The target is 7-carboxy-7-deazaguanine synthase (QueE) from Hyperthermus butylicus: MSRSARRKTSALNTVLRVVEVFASIQGEGPFTGTYSVFVRLAGCNLRCPFCDTRYAWSLEAGKPLGVEELVEEIARYEPSLVVITGGEPLLQRHPLNSLVEGLESLGLRVQLETNGILPAPARDEQLWRVYHVVSPKDVPVRVPGAKLHPSWVDYARATGRAWFKFLVANEQHVREVAEYVAKLGIPRSRVYIMPLTPEKLDMKELLELHSRIASLAVKWRLNFSPRLHLLVQLP

The starting design is a 99-residue helical minibinder: SEFLRLAKVYQRAAERALRKGDYEKAVYYLYLVAELALEKGDLELAIEYLEKAAEIAQRANLRELEARVYELLARVYEALGDKEKAEEYRRKAEEIREG

Predicted complex (target, then binder):
């Protein structure tokens, strides 16, 4: 009986640390409104003061799941989109590529959410073929250590599969975003501004914040991202 | 009035965060209120919220946020024409970032 090779290979390369798996609507960015399954991976390389998923910061917050089991769980939801988020999913890059391979073999469309600190996918990675929404945290919110890796701009240009989404609270933030993307050569068509949204706002507060930031998006000729799941009271 | 409605959203969020003991979020939301006040030229209101944010950040040992609060205070005092206070707050922020 072959004892070591199968066990070693399976254990090291096919396990992800997963905080939660759930069905909802993609509420943000270019795929807003899509019936989605969310996979929240453990671990983050940032400690943003406004983070509302702090429970995913530690790698130990995730439970180890085999990639094959995870693909089966995701498939049972029959999603139109699989959203991989976290923490920072690229901290688990190698098993993440295995997950993407499994999902794509079933014809499932995949989108990654990343803070963009770690490099964009290489051409030989399964992640090269999926969609990415990159949310830099260096501008305007200026989280320490949050520098966007320059490869994301190159990746977006080469593939057309990356968009950049920025949290903003006021017009000065929007001005800073506009200057930042212009300096990096990111076209406006790939840029979203999204309201920096505190927890537990009532509907009037949510609409007020959305209205203001949407008006700024129009004024500055940028795309607007809602927090649609909050407006319709979904996770 | 649009400014006031937005400022109230973040101010109420800061109050909720304080009640939960989430001082980091509270300071950050007070900081956003101050940014809105500065955007509208209400420098006195900006100082009021930033002083409250600084007090909370200092007591909760939130050094990075404390430095950011001092940086914005320096900008507000620069807008007031008080170069001495502006330099004082820039130095305080720099001391935290260097330590």
């Amino acid at each position: 009986m072959s004892r070591s090779a199968r066990r070693k290979t399976s254990a090291l390369n096919t396990v992800l640390r997963v905080v939660e798996v759930f069905a909802s609507i993609q509420g943000e960015g270019p795929f807003t409104g899509t019936y989605s399954v969310f996979v929240r991976l453990a671990g983050c390389n940032l400690r943003c003061p406004f983070c509302d998923t702090r429970y995913a910061w530690s790698l130990e917050a995730g439970k180890p799941l085999g990639v094959e089991e995870l693909v089966e769980e995701i498939a049972r939801y029959e999603p139109s989109l699989v959203v991989i988020t976290g923490g920072e999913p690229l901290l688990q890059r190698h098993p993440l590529n295995s997950l993407v391979e499994g999902l794509e073999s079933l014809g499932l469309r995949v989108q990654l959410e990343t803070n963009g600190i770690l490099p964009a996918p290489a051409r030989d990675e399964q992640l090269w073929r999926v969609y990415h929404v990159v949310s830099p945290k260096d501008v305007p919110v200026r989280v320490p250590g949050a520098k966007l890796h320059p490869s994301w701009v190159d990746y977006a240009r080469a593939t057309g599969r990356a968009w950049f989404k920025f949290l903003v609270a006021n017009e000065q933030h929007v001005r800073e975003v506009a200057e930042y993307v212009a300096k990096l050569g990111i076209p406006r068509s790939r840029v979203y501004i999204m309201p920096l949204t505190p927890e537990k706002l009532d509907m009037k507060e949510l609409l007020e914040l959305h209205s203001r930031i949407a008006s700024l998006a129009v004024k500055w000729r940028l795309n607007f991202s809602p927090r649609l799941h909050l407006l319709v009271q979904l996770p | 009035s649009e400014f006031l409605r937005l400022a109230k959203v973040y101010q109420r969020a800061a109050e909720r965060a304080l009640r939960k003991g989430d001082y980091e979020k509270a300071v950050y939301y007070l900081y956003l209120v101050a940014e809105l006040a500065l955007e509208k030229g209400d420098l006195e209101l900006a100082i009021e919220y930033l002083e409250k944010a600084a007090e909370i950040a200092q007591r909760a040992n939130l050094r990075e946020l404390e430095a950011r609060v001092y940086e914005l205070l320096a900008r507000v005092y620069e807008a007031l024409g008080d170069k001495e206070k502006a330099e004082e707050y820039r130095r305080k922020a720099e001391e935290i970032r260097e330590g």

The site consists largely of loops. Target Ala169, Leu196, Pro198, Leu201 and Leu209 offer a nonpolar surface to binder helices 1 and 2, bordered by target Glu199, Glu205, Glu208 and Arg212. Helix 2 also covers target Pro49 and Phe50, while helix 4 meets the target loop bearing Val141, Arg142 and Pro144.

All structures and binding effects described here are computed, not measured. Each trial modifies the parent, the best design so far, and residues belong to the binder unless assigned to the target.

## Trial 1: positions 9 and 36

Isoleucine goes in place of Val9, which rests against target Leu201 and Glu205, and phenylalanine in place of Leu36, which grazes target Ala169 and Asn170. Predicted affinity is about the same, and the parent stays. Both larger side chains keep their old partners, so the added bulk seems to find little new surface.

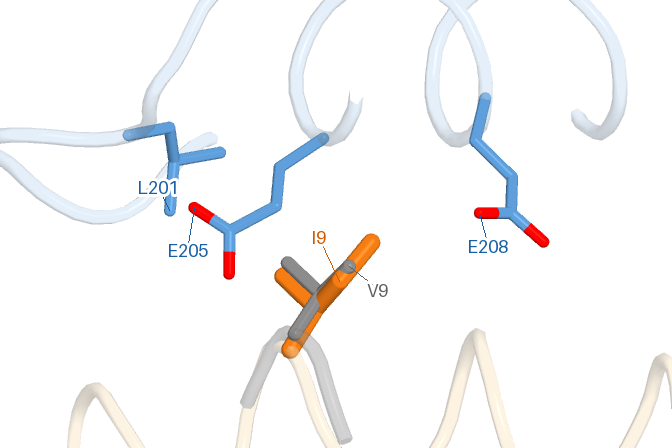
Isoleucine (orange) in place of Val9 (gray), with target Leu201, Glu205 and Glu208 (blue). In every panel, a dashed line is a polar contact in that particular model; a bond that most other predictions lack is treated as absent in the text.

## Trial 2: positions 2 and 9

Isoleucine in place of Val9 is now paired with aspartate in place of Glu2, which brushes target Glu208 and Arg212. This design is predicted to bind slightly better and becomes the parent. Ile9 still lies against target Leu201 and Glu205, and Asp2 only just reaches target Arg212. Isoleucine's extra carbon may improve the fit, but the contacts do not clearly explain the gain.

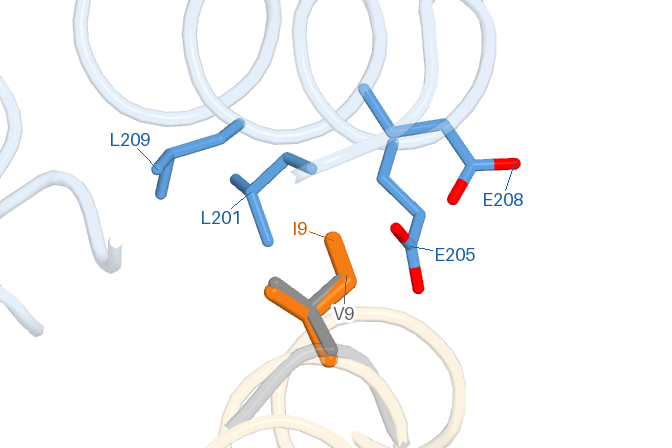
Isoleucine in place of Val9, with target Leu201, Glu205, Glu208 and Leu209.

## Trial 3: positions 2 and 68

Glutamate returns in place of Asp2. Another glutamate goes in place of Arg68, which hydrogen bonds from helix 4 to the backbone of target Val141 and Arg142. Predicted affinity is slightly higher, and both substitutions are kept. Glu2 forms a salt bridge with target Arg212, Glu68 lies against target Arg142, and Tyr28 gains a hydrogen bond to the backbone of target Val141. Placing acids beside arginines plausibly helps, though neither substitution can be credited alone.

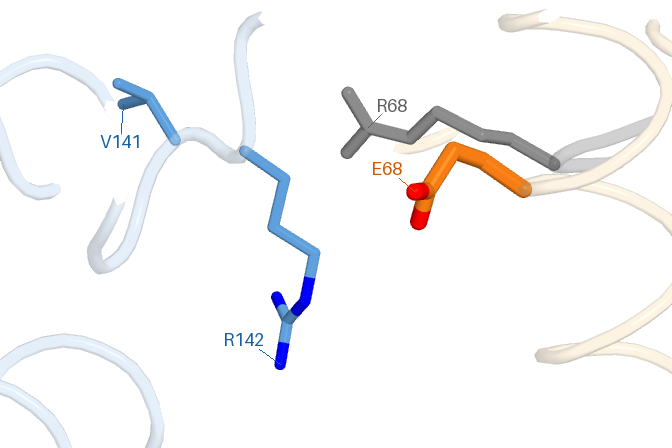
Glutamate in place of Arg68, with target Val141 and Arg142.

## Trial 4: positions 16 and 68

This trial puts alanine in place of Arg16, a hydrogen bond donor to the backbone of target Glu199, and arginine in place of Glu68, beside target Arg142. The variant is predicted to bind worse and is dropped. Ala16 makes no lasting contact. Arg68 bonds to the backbone of target Val141 as Tyr28 lets go, and brings positive charge near target Arg142. Either the lost bond at position 16 or this repulsion could contribute.

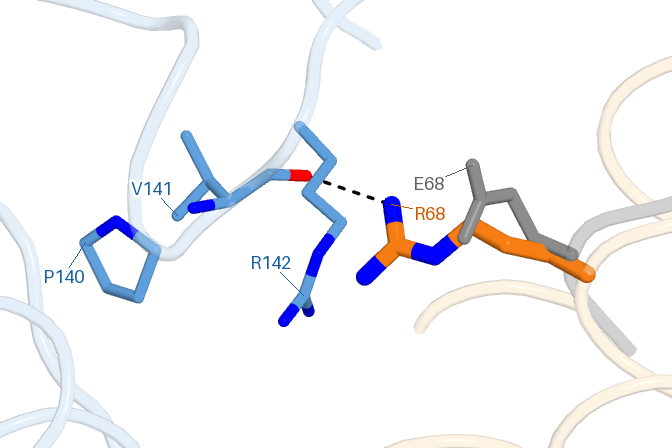
Arginine in place of Glu68, with target Pro140, Val141 and Arg142.

## Trial 5: positions 64 and 68

Arginine in place of Glu68 comes with tyrosine in place of Glu64, which touches target Pro144. With predicted affinity essentially unchanged, the parent stands. Tyr64 meets the same proline and nothing new. Arg68 again combines a backbone hydrogen bond with a nearby like charge, effects that may offset each other.

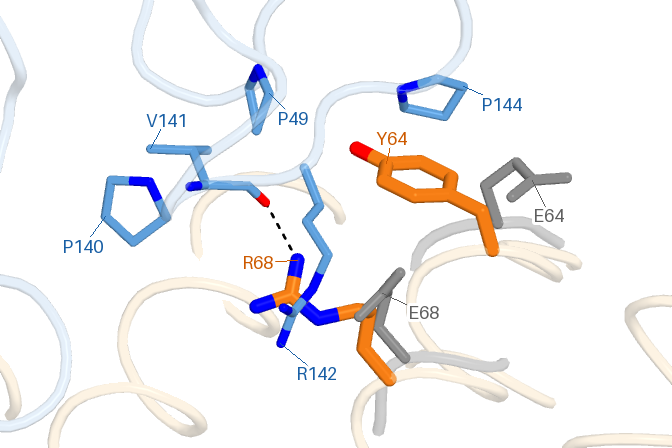
Arginine in place of Glu68 and tyrosine in place of Glu64, with target Pro49, Val141, Arg142 and Pro144.

## Trial 6: positions 68 and 75

Arginine again goes in place of Glu68, with lysine in place of Arg75, which has no stable target contact. The design is predicted to bind about as well as the parent and is not kept. Lys75 also finds no partner. Arg68 bonds to the backbone of target Val141 and Arg142 while Tyr28 loses its bond to that loop, apparently an even exchange.

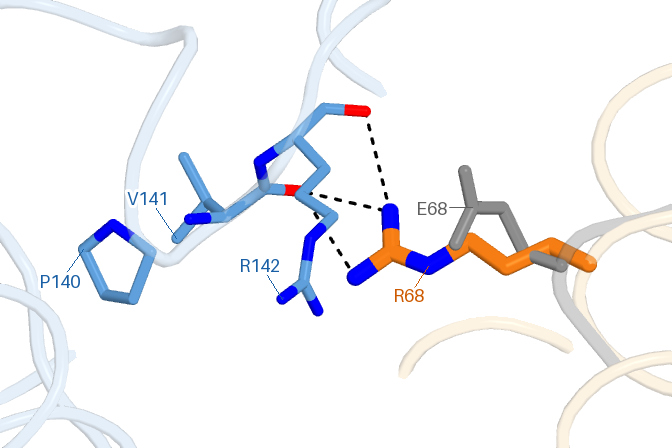
Arginine in place of Glu68, beside target Pro140, Val141 and Arg142.

## Trial 7: positions 3 and 68

Tyrosine in place of Phe3, which has no regular partner on the target, accompanies arginine in place of Glu68. Predicted affinity hardly moves, so the parent remains. Tyr3 adds no contact, and Arg68 repeats its exchange with Tyr28. Three neutral results with Arg68 suggest that losing Arg16 is the main cost in trial 4.

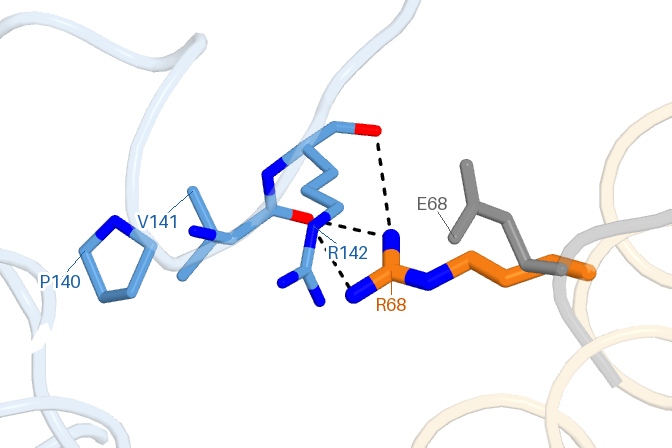
Arginine in place of Glu68, near target Pro140, Val141 and Arg142.

## Trial 8: positions 32 and 68

Isoleucine goes in place of Leu32, which sits in helix 2 against target Ala169 and Leu196, and arginine in place of Glu68. The pair is predicted to bind slightly better and is carried forward. Ile32 keeps both partners, and Tyr10 gains contact with target Leu209. This time Arg68 bonds to the backbone of target Val141 without Tyr28 losing its bond. Isoleucine branches closer to the backbone than leucine and may subtly adjust the packing.

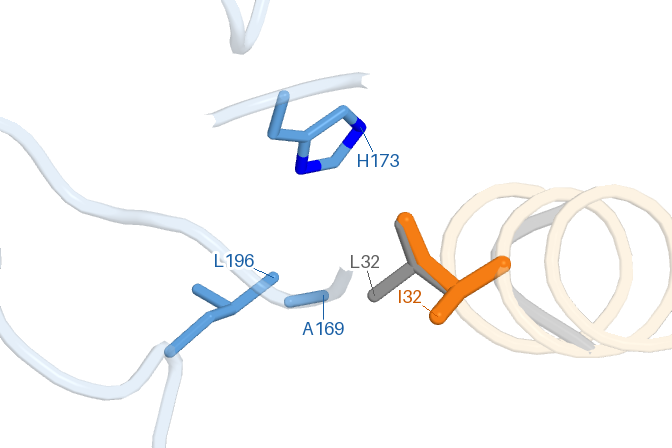
Isoleucine in place of Leu32, with target Ala169, His173 and Leu196.

## Trial 9: positions 32 and 78

Leucine returns in place of Ile32, against target Ala169 and Leu196, with arginine in place of Glu78, a helix 4 residue outside the interface. Predicted affinity is slightly lower, and neither is kept. Leu32 touches the same residues, Arg78 touches none consistently, and Ile9 loses contact with target Glu208. A small packing shift or the charge reversal could be responsible.

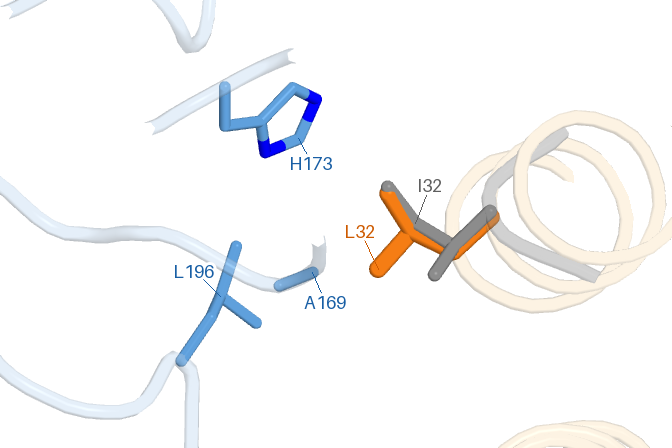
Leucine in place of Ile32, with target Ala169, His173 and Leu196.

## Trial 10: positions 32 and 72

Leucine in place of Ile32 is combined with tryptophan in place of Leu72, which makes no sustained target contact. This variant is predicted to bind worse and is set aside. Trp72 gains no partner, while Ile9, Tyr10 and Glu35 lose packing against target Glu208, Leu209 and His173, respectively. The bulky ring may disturb the binder's own helices.

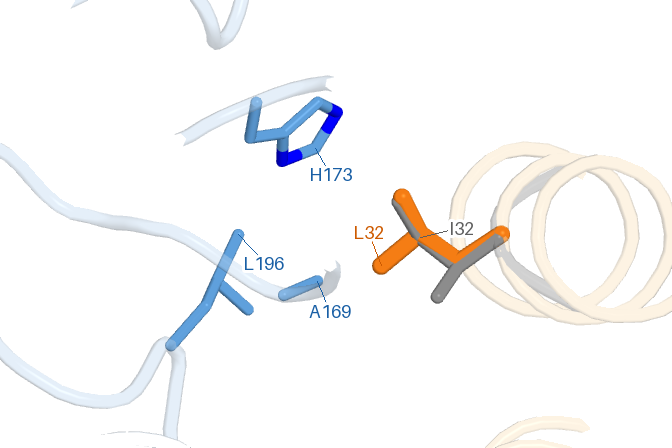
Leucine in place of Ile32, beside target Ala169, His173 and Leu196.

## Trial 11: positions 32 and 63

Here leucine in place of Ile32 comes with glutamate in place of Arg63, also outside the interface. Predicted affinity is about level, and the parent is retained. Leu32 meets target Ala169 and Leu196 as before, and Glu63 finds no partner. Leucine thus seems acceptable here, which points toward the accompanying substitutions as the cost in trials 9 and 10.

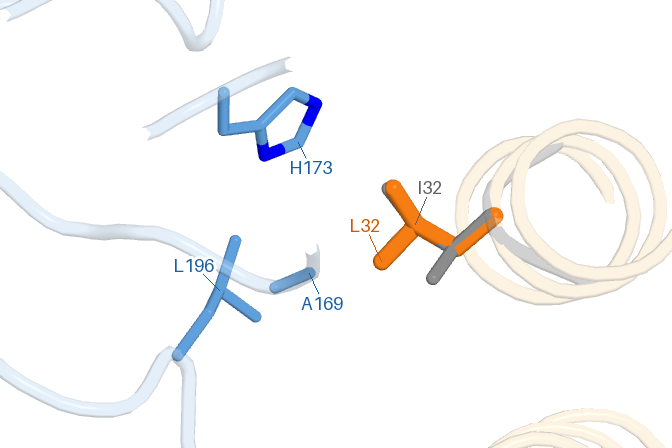
Leucine in place of Ile32, near target Ala169, His173 and Leu196.

## Trial 12: positions 6, 32, 68, 71 and 75

Methionine goes in place of Leu6, which lies against target Leu209 and Arg212. Leucine goes in place of both Ile32, on the nonpolar surface, and Arg68, at target Val141 and Arg142. Outside the interface, glutamine goes in place of Glu71 and lysine in place of Arg75. Predicted affinity is higher, and all five substitutions enter the parent.

Met6 and Leu32 keep their predecessors' partners, while Gln71 and Lys75 have none. Leu68 gives up the hydrogen bond but rests on target Arg142 without charge repulsion. Elsewhere, Lys25 settles against target Phe50 and Arg54, and Glu39 bonds to the backbone of target Gln172. Relief of repulsion and methionine's flexibility may both help, but their shares cannot be separated.

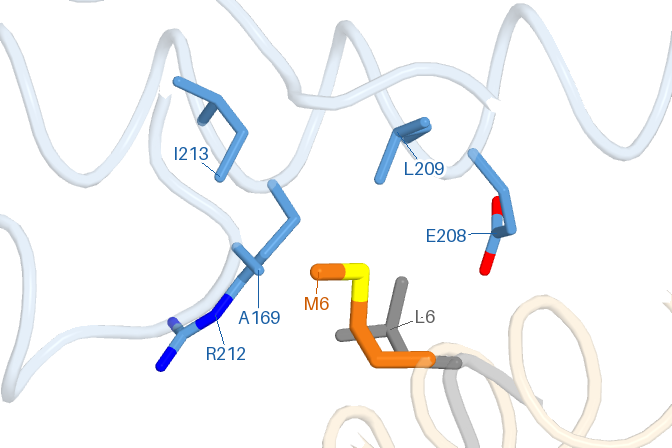
Methionine in place of Leu6, with target Ala169, Glu208, Leu209, Arg212 and Ile213.

## Trial 13: positions 22 and 28

Tryptophan goes in place of Asp22, a loop residue salt-bridged to target Arg54. Alanine goes in place of Tyr28, which covers target Pro49 and Phe50 and bonds to the backbone of target Val141. The design is predicted to bind far worse and is discarded. Trp22 touches target Arg54 but cannot pair with its charge. Ala28 still reaches target Pro49 and Phe50, but has neither a ring to cover them nor a hydroxyl for the bond. Either loss, or both, could explain the result.

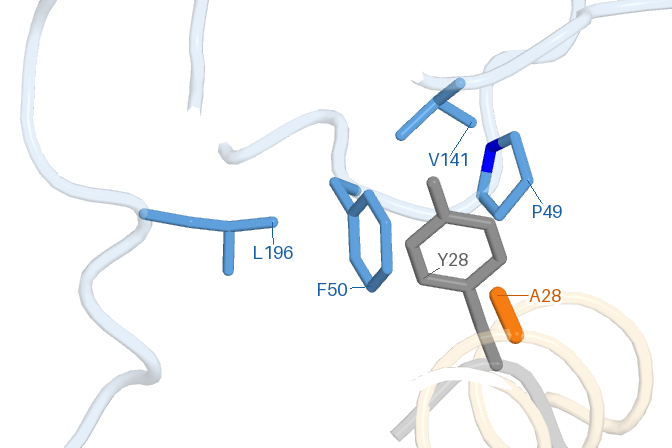
Alanine in place of Tyr28, with target Pro49, Phe50, Val141 and Leu196.

## Trial 14: positions 16, 36 and 64

Tyrosine goes in place of Arg16, which bonds to the backbone of target Glu199 and touches target Lys200, and in place of Leu36, beside target Asn170. Methionine goes in place of Glu64, at target Pro144. Predicted affinity is lower, so the parent stays. Tyr16 touches both old partners but loses the hydrogen bond, Tyr36 gains one to the backbone of target Ala169, and Met64 stays on the proline. As in trial 4, losing Arg16 is a likely cause, though it is not isolated.

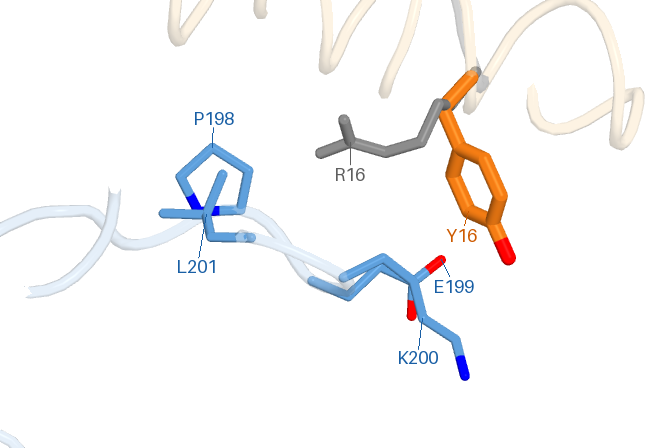
Tyrosine in place of Arg16, with target Pro198, Glu199, Lys200 and Leu201.

## The resulting design

The best design overall comes from trial 12: SEFLRMAKIYQRAAERALRKGDYEKAVYYLYLVAELALEKGDLELAIEYLEKAAEIAQRANLRELEALVYQLLAKVYEALGDKEKAEEYRRKAEEIREG

It differs from the start by Met6, Ile9, Leu68, Gln71 and Lys75, and is predicted to bind far better, with a confidently modelled interface.

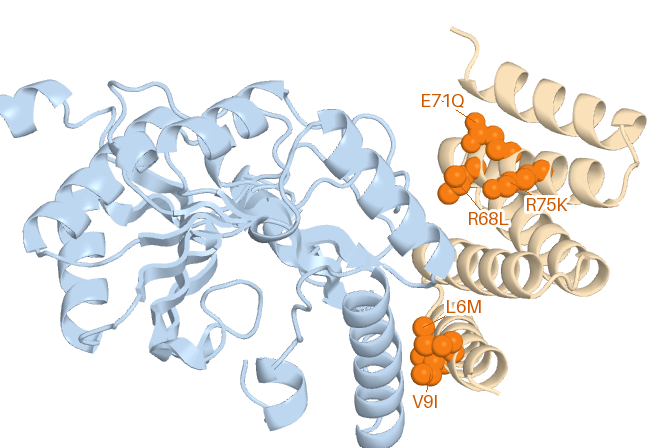
The final complex, with the target in pale blue, the binder in pale orange and side chains that differ from the start as orange spheres.

The predictions favor a nonpolar center, with Met6, Ile9, Tyr10, Ala13, Tyr29 and leucine or isoleucine at position 32 covering target Ala169, Leu196, Pro198, Leu201 and Leu209. Around it, Arg5, Arg12 and Lys25 pair with target Glu208, Glu205 and Glu199. Of these binder positions, only 6, 9 and 32 are tested by substitution.

The favored designs also keep a long hydrogen bond donor at position 16, an acid at 22 facing target Arg54, and tyrosine at 28 spanning two target loops. Position 68 accepts several side chains, with uncharged leucine in the best combination. Although every comparison involves combined substitutions, the predictions argue against replacing Arg16, removing Asp22 and Tyr28 together, or placing tryptophan at 72, and show no evident benefit from aromatic rings at 36 or 64.